Target, acetone carboxylase from Agrococcus casei (possibly a single domain of it): MTMLGFGSTPTYPQCSKTACREEAKWVVNWRNPKIHDADRIKQWAACDDHRDELYDFVAARDFPVSITPFGIEVSEI

Starting binder, a 119-residue nanobody (VHH): QVQLVESGGGLVQAGGSLRLSCAASGYSISHYDHGWYRQAPGKERELVAGINHVGGRIYYADSVKGRFTISRDNAKNTVYLQMNSLKPEDTAVYYCAAESDYFGRPEYWGQGTQVTVSS

The two are predicted to dock like this:
């Protein structure tokens, strides 16, 4: 814990899958179109093991969904 | 057992400020999205502000943008709503909610705290 002013390693969130404690390098961006306008975006953090499962959950319901690397800004979906 | 307890409501004159607190127990607020909702008499409960657990993404209803600020303190397991420049139309019961439903709906609610803004 030392490096002020020199390149930062991002602190990744914990994966959103129930009971998972892995670092999540991915974000599943989604919304429920019946209750969310295009700018009200929900986000799950996903590790490599759970990324596709979390994506598939919302995609199967025809919810708008995308996967981005953690740290990428998403304004609408 | 999940519990949300709001505090900080009260009577305030128009133009004044209040800070609401939502103390959470039984879970870590860092793992769930949260929202502040309000319900005025005779009206439906409406979302006022939300905060995602990932990246800290924040949402405000148009009626409160620039006046209200949602925030959280993970160490205190508490979500806040700072309300500035209050107007009589902000009078309502304010509720904190944990938004953990897989369809994006609020799942857990606090009991509410009354905010009354006099002119």
């Amino acid at each position: 814990m030392t490096m002020l002013g020199f390149g930062s390693t991002p602190t990744y969130p914990q994966c959103s899958k129930t009971a998972c404690r892995e670092e999540a390098k991915w974000v599943v961006n989604w919304r429920n179109p019946k209750i969310h306008d295009a700018d009200r975006i929900k986000q799950w953090a996903a590790c490599d093991d759970h990324r596709d499962e979390l994506y598939d959950f919302v995609a199967a319901r025809d919810f708008p969904v995308s996967i981005t690397p953690f740290g990428i800004e998403v304004s609408e979906i | 057992q999940v519990q949300l307890v709001e505090s900080g409501g009260g009577l305030v004159q128009a133009g004044g400020s209040l800070r609401l607190s939502c103390a959470a127990s039984g879970y870590s607020i860092s793992h769930y999205d949260h929202g502040w909702y309000r319900q005025a008499p005779g009206k439906e409960r409406e979302l006022v502000a939300g905060i995602n657990h990932v990246g800290g993404r924040i949402y405000y209803a148009d009626s409160v943008k620039g006046r209200f600020t949602i925030s959280r303190d993970n160490a205190k397991n508490t979500v806040y709503l700072q309300m500035n420049s209050l107007k009589p139309e902000d009078t309502a019961v304010y509720y904190c909610a944990a938004e953990s439903d897989y369809f994006g709906r609020p799942e857990y609610w606090g009991q509410g705290t009354q905010v009354t803004v006099s002119s």

The site centres on target residues Asp39 to Ala45, a loop running into a strand that together present the basic pair Arg40 and Lys42. The binder's CDR2 lies along this stretch, while CDR3 reaches target Thr18, Asn32 and the helix residues Phe57 and Arg61. Numbering is sequential along each chain and follows no antibody scheme. None of these binders has been made or assayed, so all structures and outcomes are predictions.

The starting binder is the initial reference, and the first design carries D33Q and Y102Q. Asp33 in CDR1 forms a salt bridge with target Lys42, while Tyr102 in CDR3 hydrogen-bonds to target Thr18 and rests against Phe57. The pair is expected to hurt badly. No reliable pose emerges, and this design alone cannot divide the blame.

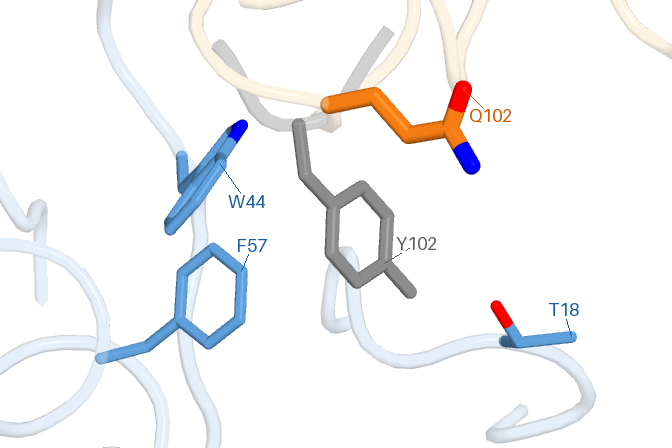
Y102Q, with the old side chain gray, the new one orange and target Thr18, Trp44 and Phe57 blue. Each close-up shows one of several predicted models, with close polar atoms joined by dashes; the discussion ignores those that don't recur across predictions.

R57Y replaces a CDR2 arginine that touches target Ile41 and hydrogen-bonds to the backbone of Asp39, Val74 and Ser75. Little change is expected, and the reference stays. Tyrosine keeps the target Asp39 and Ile41 contacts and adds Gln43, so gains may offset losses.

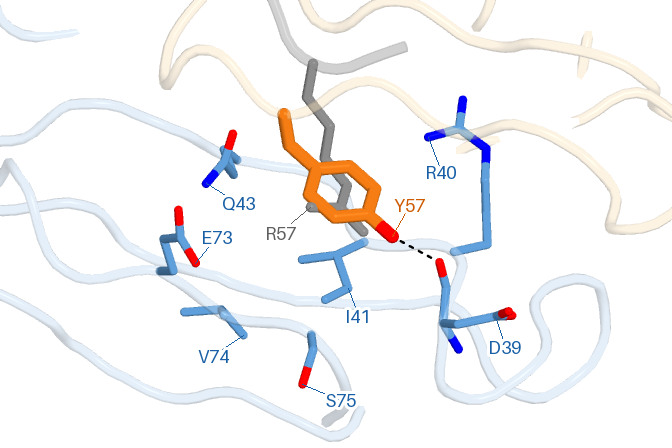
R57Y beside target Asp39, Ile41, Gln43, Val74 and Ser75.

D33Q alone removes the charge that pairs with target Lys42. A large loss of binding is predicted. The binder has no dependable pose, suggesting that a neutral amide cannot replace the salt bridge.

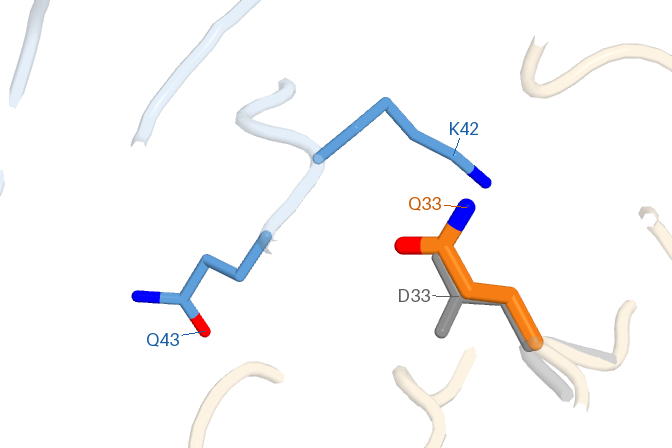
D33Q laid onto the reference pose, near target Lys42 and Gln43.

V54S changes a CDR2 valine nestled among target Val27, Gln43, Trp44, Ala45 and Phe70. This swap is expected to hurt severely. No pose can be trusted, but serine is probably too small and polar for this largely hydrophobic patch.

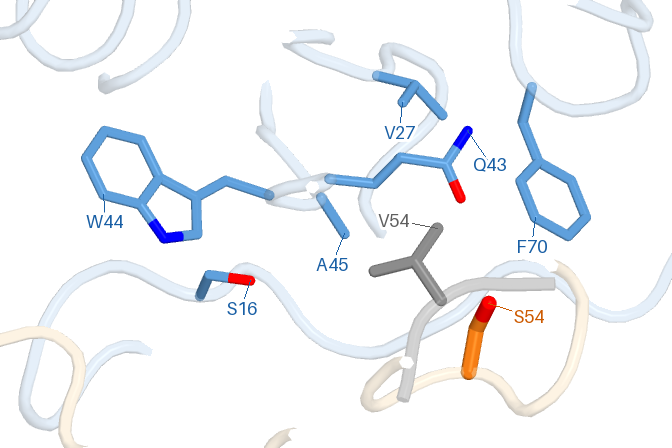
V54S laid onto the reference pose, among target Val27, Trp44, Ala45 and Phe70.

In CDR3, F103P replaces a ring lying against target Arg61 and Phe63, at a position whose backbone hydrogen-bonds to target Asn32. It is expected to hurt, and the pose is uncertain. Proline lacks a backbone NH and restricts the loop, either of which could matter.

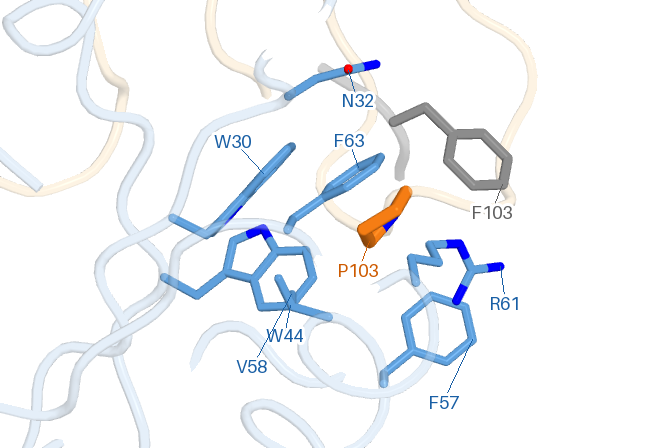
F103P near target Asn32, Phe57, Arg61 and Phe63.

D33E and V54R together alter the acid facing target Lys42 and the valine beside target Val27 and Ala45. The design is expected to hurt greatly and yields no convincing complex. Arginine may crowd the patch or the longer acid may misalign; neither swap is tried alone.

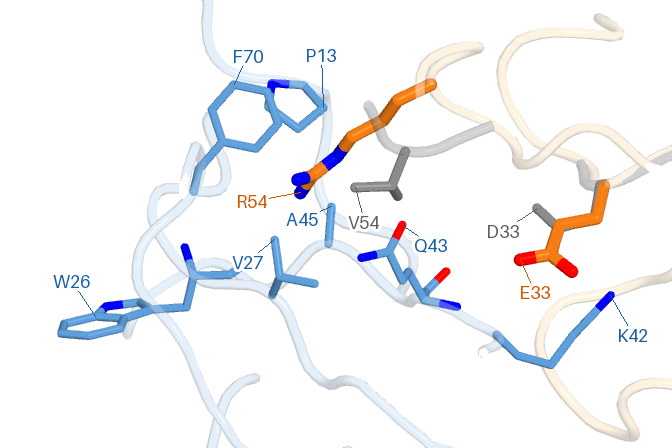
V54R and D33E laid onto the reference pose, near target Val27, Lys42, Ala45 and Phe70.

N52K swaps the CDR2 asparagine that hydrogen-bonds to the backbone of target Ile41. Predicted binding suffers heavily. There is no reliable pose to inspect, though a long cation plausibly fits poorly so near the target backbone and Lys42.

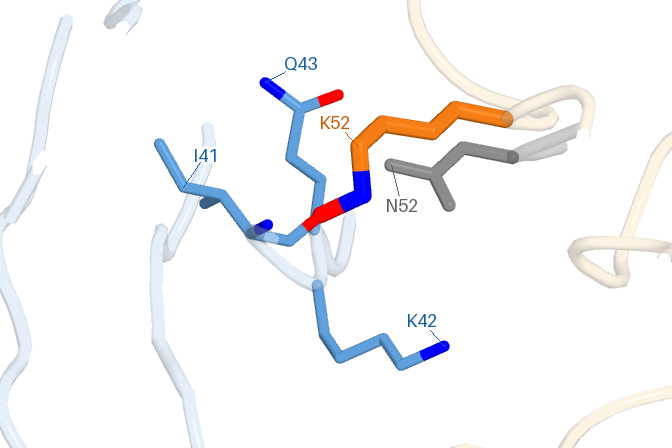
N52K beside target Ile41, Lys42 and Gln43.

N52H puts a ring in place of the same amide bonded to target Ile41. It too is expected to hurt badly, leaving the pose unresolved. Both replacements are larger than asparagine, which hints at tight spacing around this hydrogen bond.

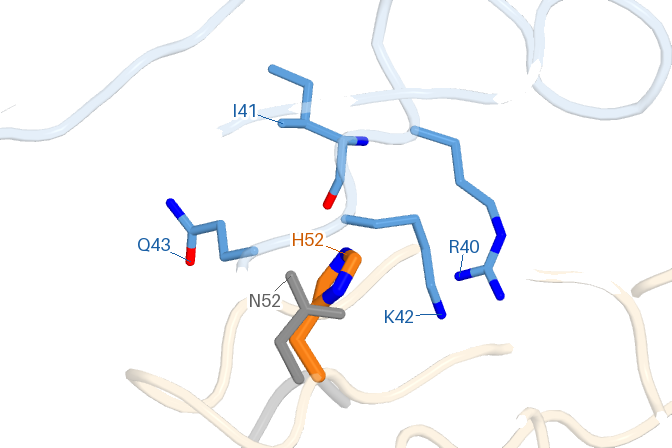
N52H beside target Arg40, Ile41, Lys42 and Gln43.

V54G removes the side chain that sits between target Val27, Phe70 and the Gln43 to Ala45 strand. The expected harm is large, with no credible pose. As with serine, lost hydrophobic packing is the likely cause.

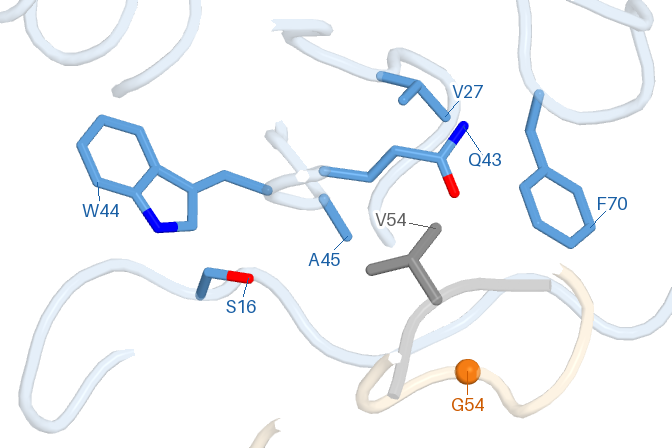
V54G laid onto the reference pose, among target Val27, Trp44, Ala45 and Phe70.

D101I changes a CDR3 aspartate that has no consistent target contact. The swap is expected to help, and this design becomes the reference. Ile101 leans on target Trp44 and bonds to it through its own backbone, while binder Asn52, Tyr59 and Tyr102 gain contacts and Leu47, Arg57 and Phe103 lose some. A nonpolar side chain probably suits the neighbouring indole better than a carboxylate does.

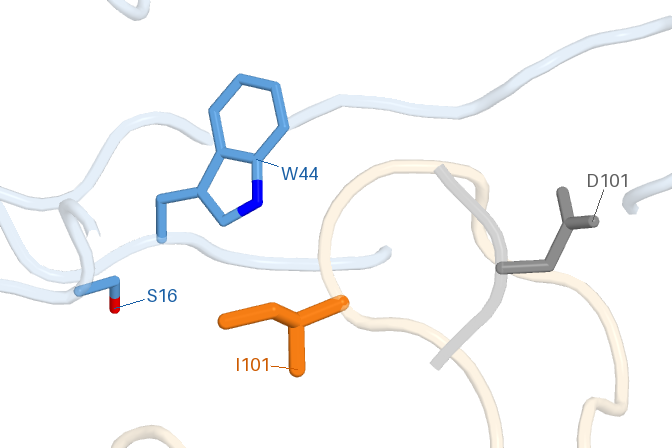
D101I near target Ser16 and Trp44, with the old binder laid onto the new pose.

G50P and F103P replace a CDR2 glycine that grazes target Arg40 and a phenylalanine that now only brushes target Trp30 and Ile35. Together they are expected to hurt severely. No pose is reliable; either proline could distort its stretch of backbone.

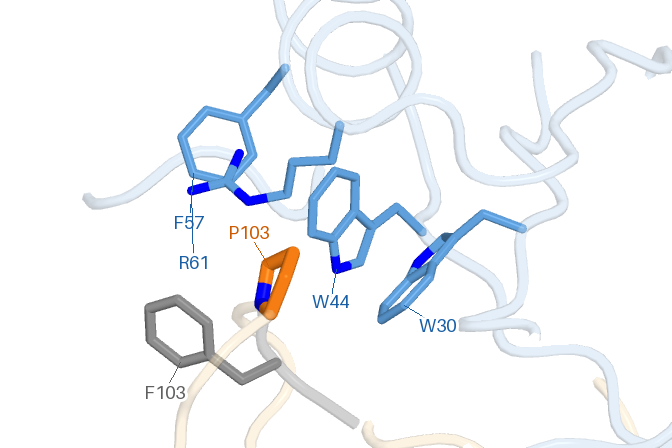
F103P near target Trp30, Trp44, Phe57 and Arg61.

G55L and F103L change a CDR2 glycine with no lasting contact and the same phenylalanine skimming target Trp30 and Ile35. This pair is expected to help, and both swaps join the reference. Leu55 covers target Phe70 and Gly71, taking over Phe70 from binder Val54. Leu103 meets target Phe57 and makes a backbone hydrogen bond to Asn32, and binder Arg105 reaches target Ile35. Added nonpolar contact may explain the gain, but neither leucine can be credited alone.

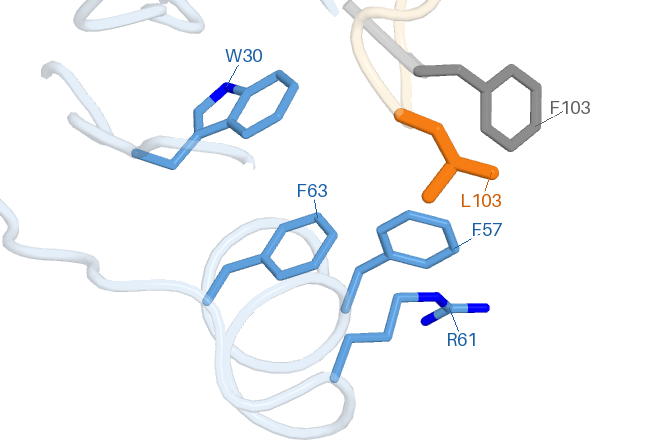
F103L among target Trp30, Phe57, Arg61 and Phe63.

L103M exchanges the leucine contacting target Phe57 and Asn32. It is expected to make little difference, so leucine stays. Methionine keeps those contacts and extends to target Arg61 and Phe63, apparently without net benefit.

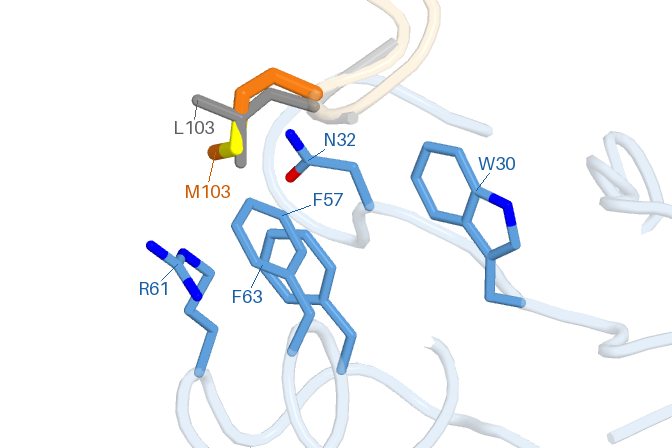
L103M beside target Asn32, Phe57, Arg61 and Phe63.

D33Q is now applied to the current reference, where Asp33 still pairs with target Lys42. The swap is expected to hurt, though less sharply than before. Glutamine still touches target Lys42 and hydrogen-bonds to the Gln43 backbone, which seems not to repay the lost charge pairing.

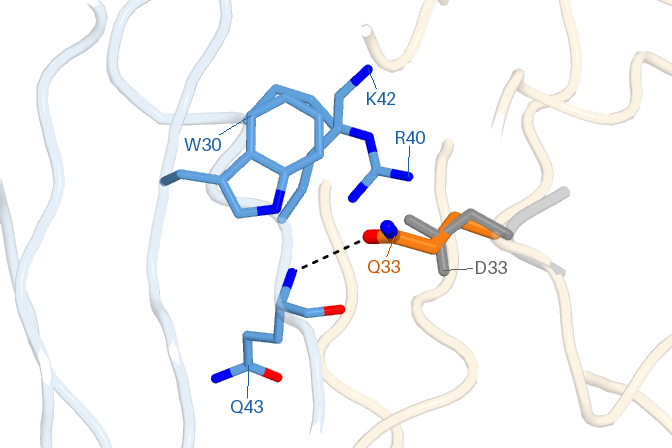
D33Q near target Arg40, Lys42 and Gln43.

Y59R replaces a CDR2 tyrosine that hydrogen-bonds to target Asp37 and lies across Asp39 and Arg40. It is expected to hurt greatly. Arginine gains a salt bridge with target Asp39, but the Asp37 bond disappears, as do the bonds from binder Asn52 to target Arg40 and Gln43. An extra cation next to target Arg40 may unsettle this network.

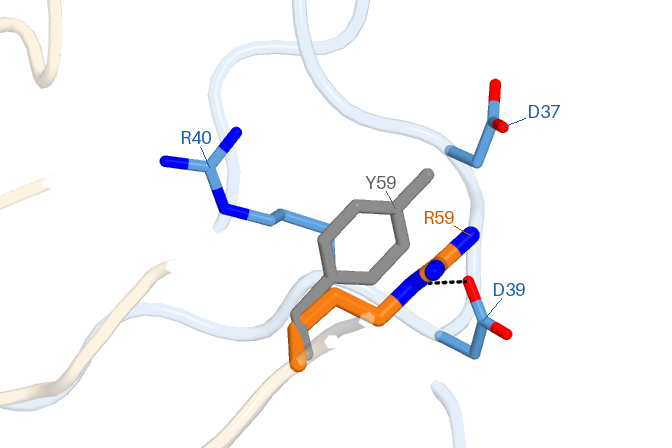
Y59R against target Asp37, Asp39 and Arg40.

Y59F and Y102S alter the tyrosine bonded to target Asp37 and the one that bonds to target Thr18 while touching Trp44 and Phe57. The predicted cost is large. Phe59 retains only target Arg40, and Ser102 scarcely reaches the target's aromatic residues. Lost hydrogen bonds and lost ring packing could both contribute.

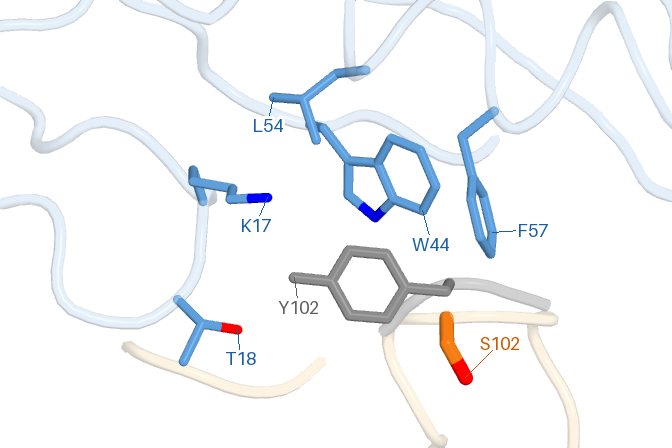
Y102S near target Thr18, Trp44 and Phe57.

V54N places an amide where valine meets target Gln43, Trp44 and Ala45. This is expected to hurt. Asn54 gives up that packing for hydrogen bonds to target Ser16 and the Gln14 backbone, and binder His53 loses its own bond to Ser16. Polar contacts seem a poor trade for the nonpolar fit.

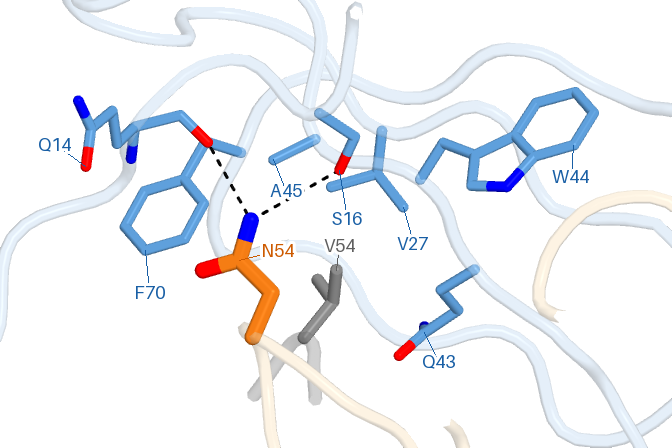
V54N among target Gln14, Ser16, Gln43, Trp44 and Ala45.

Y102L changes only the tyrosine spanning target Thr18, Trp44 and Phe57. Binding is expected to suffer. Leucine holds target Phe57 but loses Trp44 and the bonds to Thr18, suggesting that hydrophobicity alone is insufficient here.

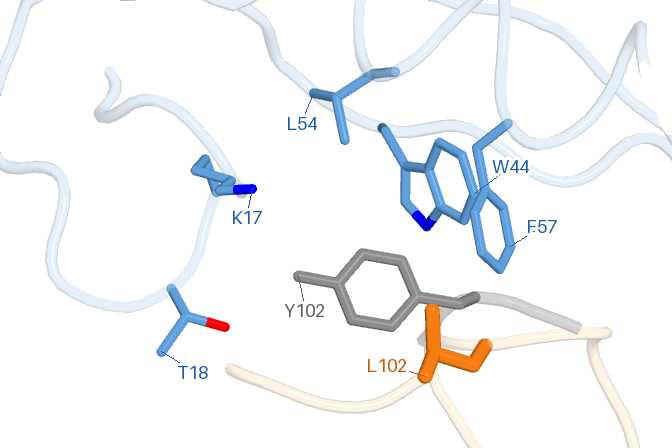
Y102L near target Thr18, Trp44 and Phe57.

I58T swaps a CDR2 isoleucine with no persistent target contact. It is expected to help and enters the reference. Threonine makes no steady contact either, so the contacts do not explain the gain.

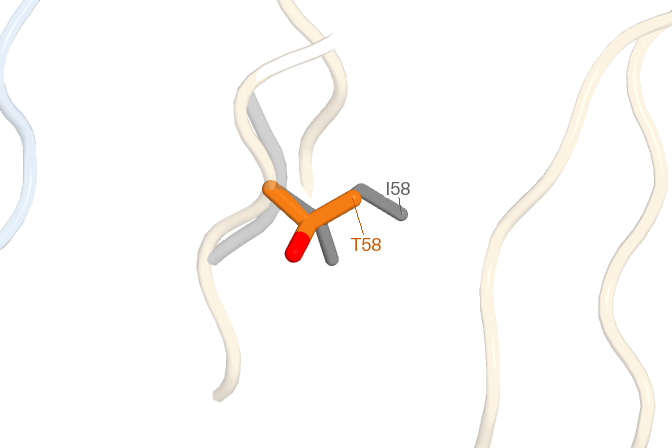
I58T, with no target residue close enough to be drawn.

That design, carrying G55L, I58T, D101I and F103L, is the best overall and is predicted to bind far better than the start.

Final binder: QVQLVESGGGLVQAGGSLRLSCAASGYSISHYDHGWYRQAPGKERELVAGINHVLGRTYYADSVKGRFTISRDNAKNTVYLQMNSLKPEDTAVYYCAAESIYLGRPEYWGQGTQVTVSS

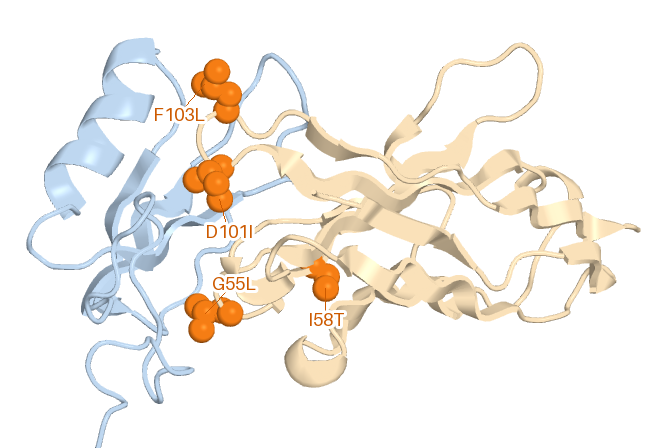
The final complex, with the target pale blue, the binder pale orange and the side chains that differ from the start as orange spheres.

Against this target, the predictions favor acids facing its Arg40 and Lys42: binder Asp33, supported by swaps, and Glu99, whose salt bridges are modelled but never varied. In CDR2 they favor a compact amide at 52 against the target backbone, a small branched hydrophobe at 54, and tyrosine at 59 beside target Asp37. In CDR3 they favor isoleucine at 101 near target Trp44 and tyrosine at 102, offering both a ring and a hydroxyl. Leucines at binder positions 55 and 103 are favored as a pair, and threonine at 58 for unclear reasons, while 57 tolerates tyrosine and 103 methionine. The binder swaps to avoid are those that neutralize 33, enlarge 52, shrink 54 or make it polar, put arginine at 59, remove the ring at 102 or place proline at 103.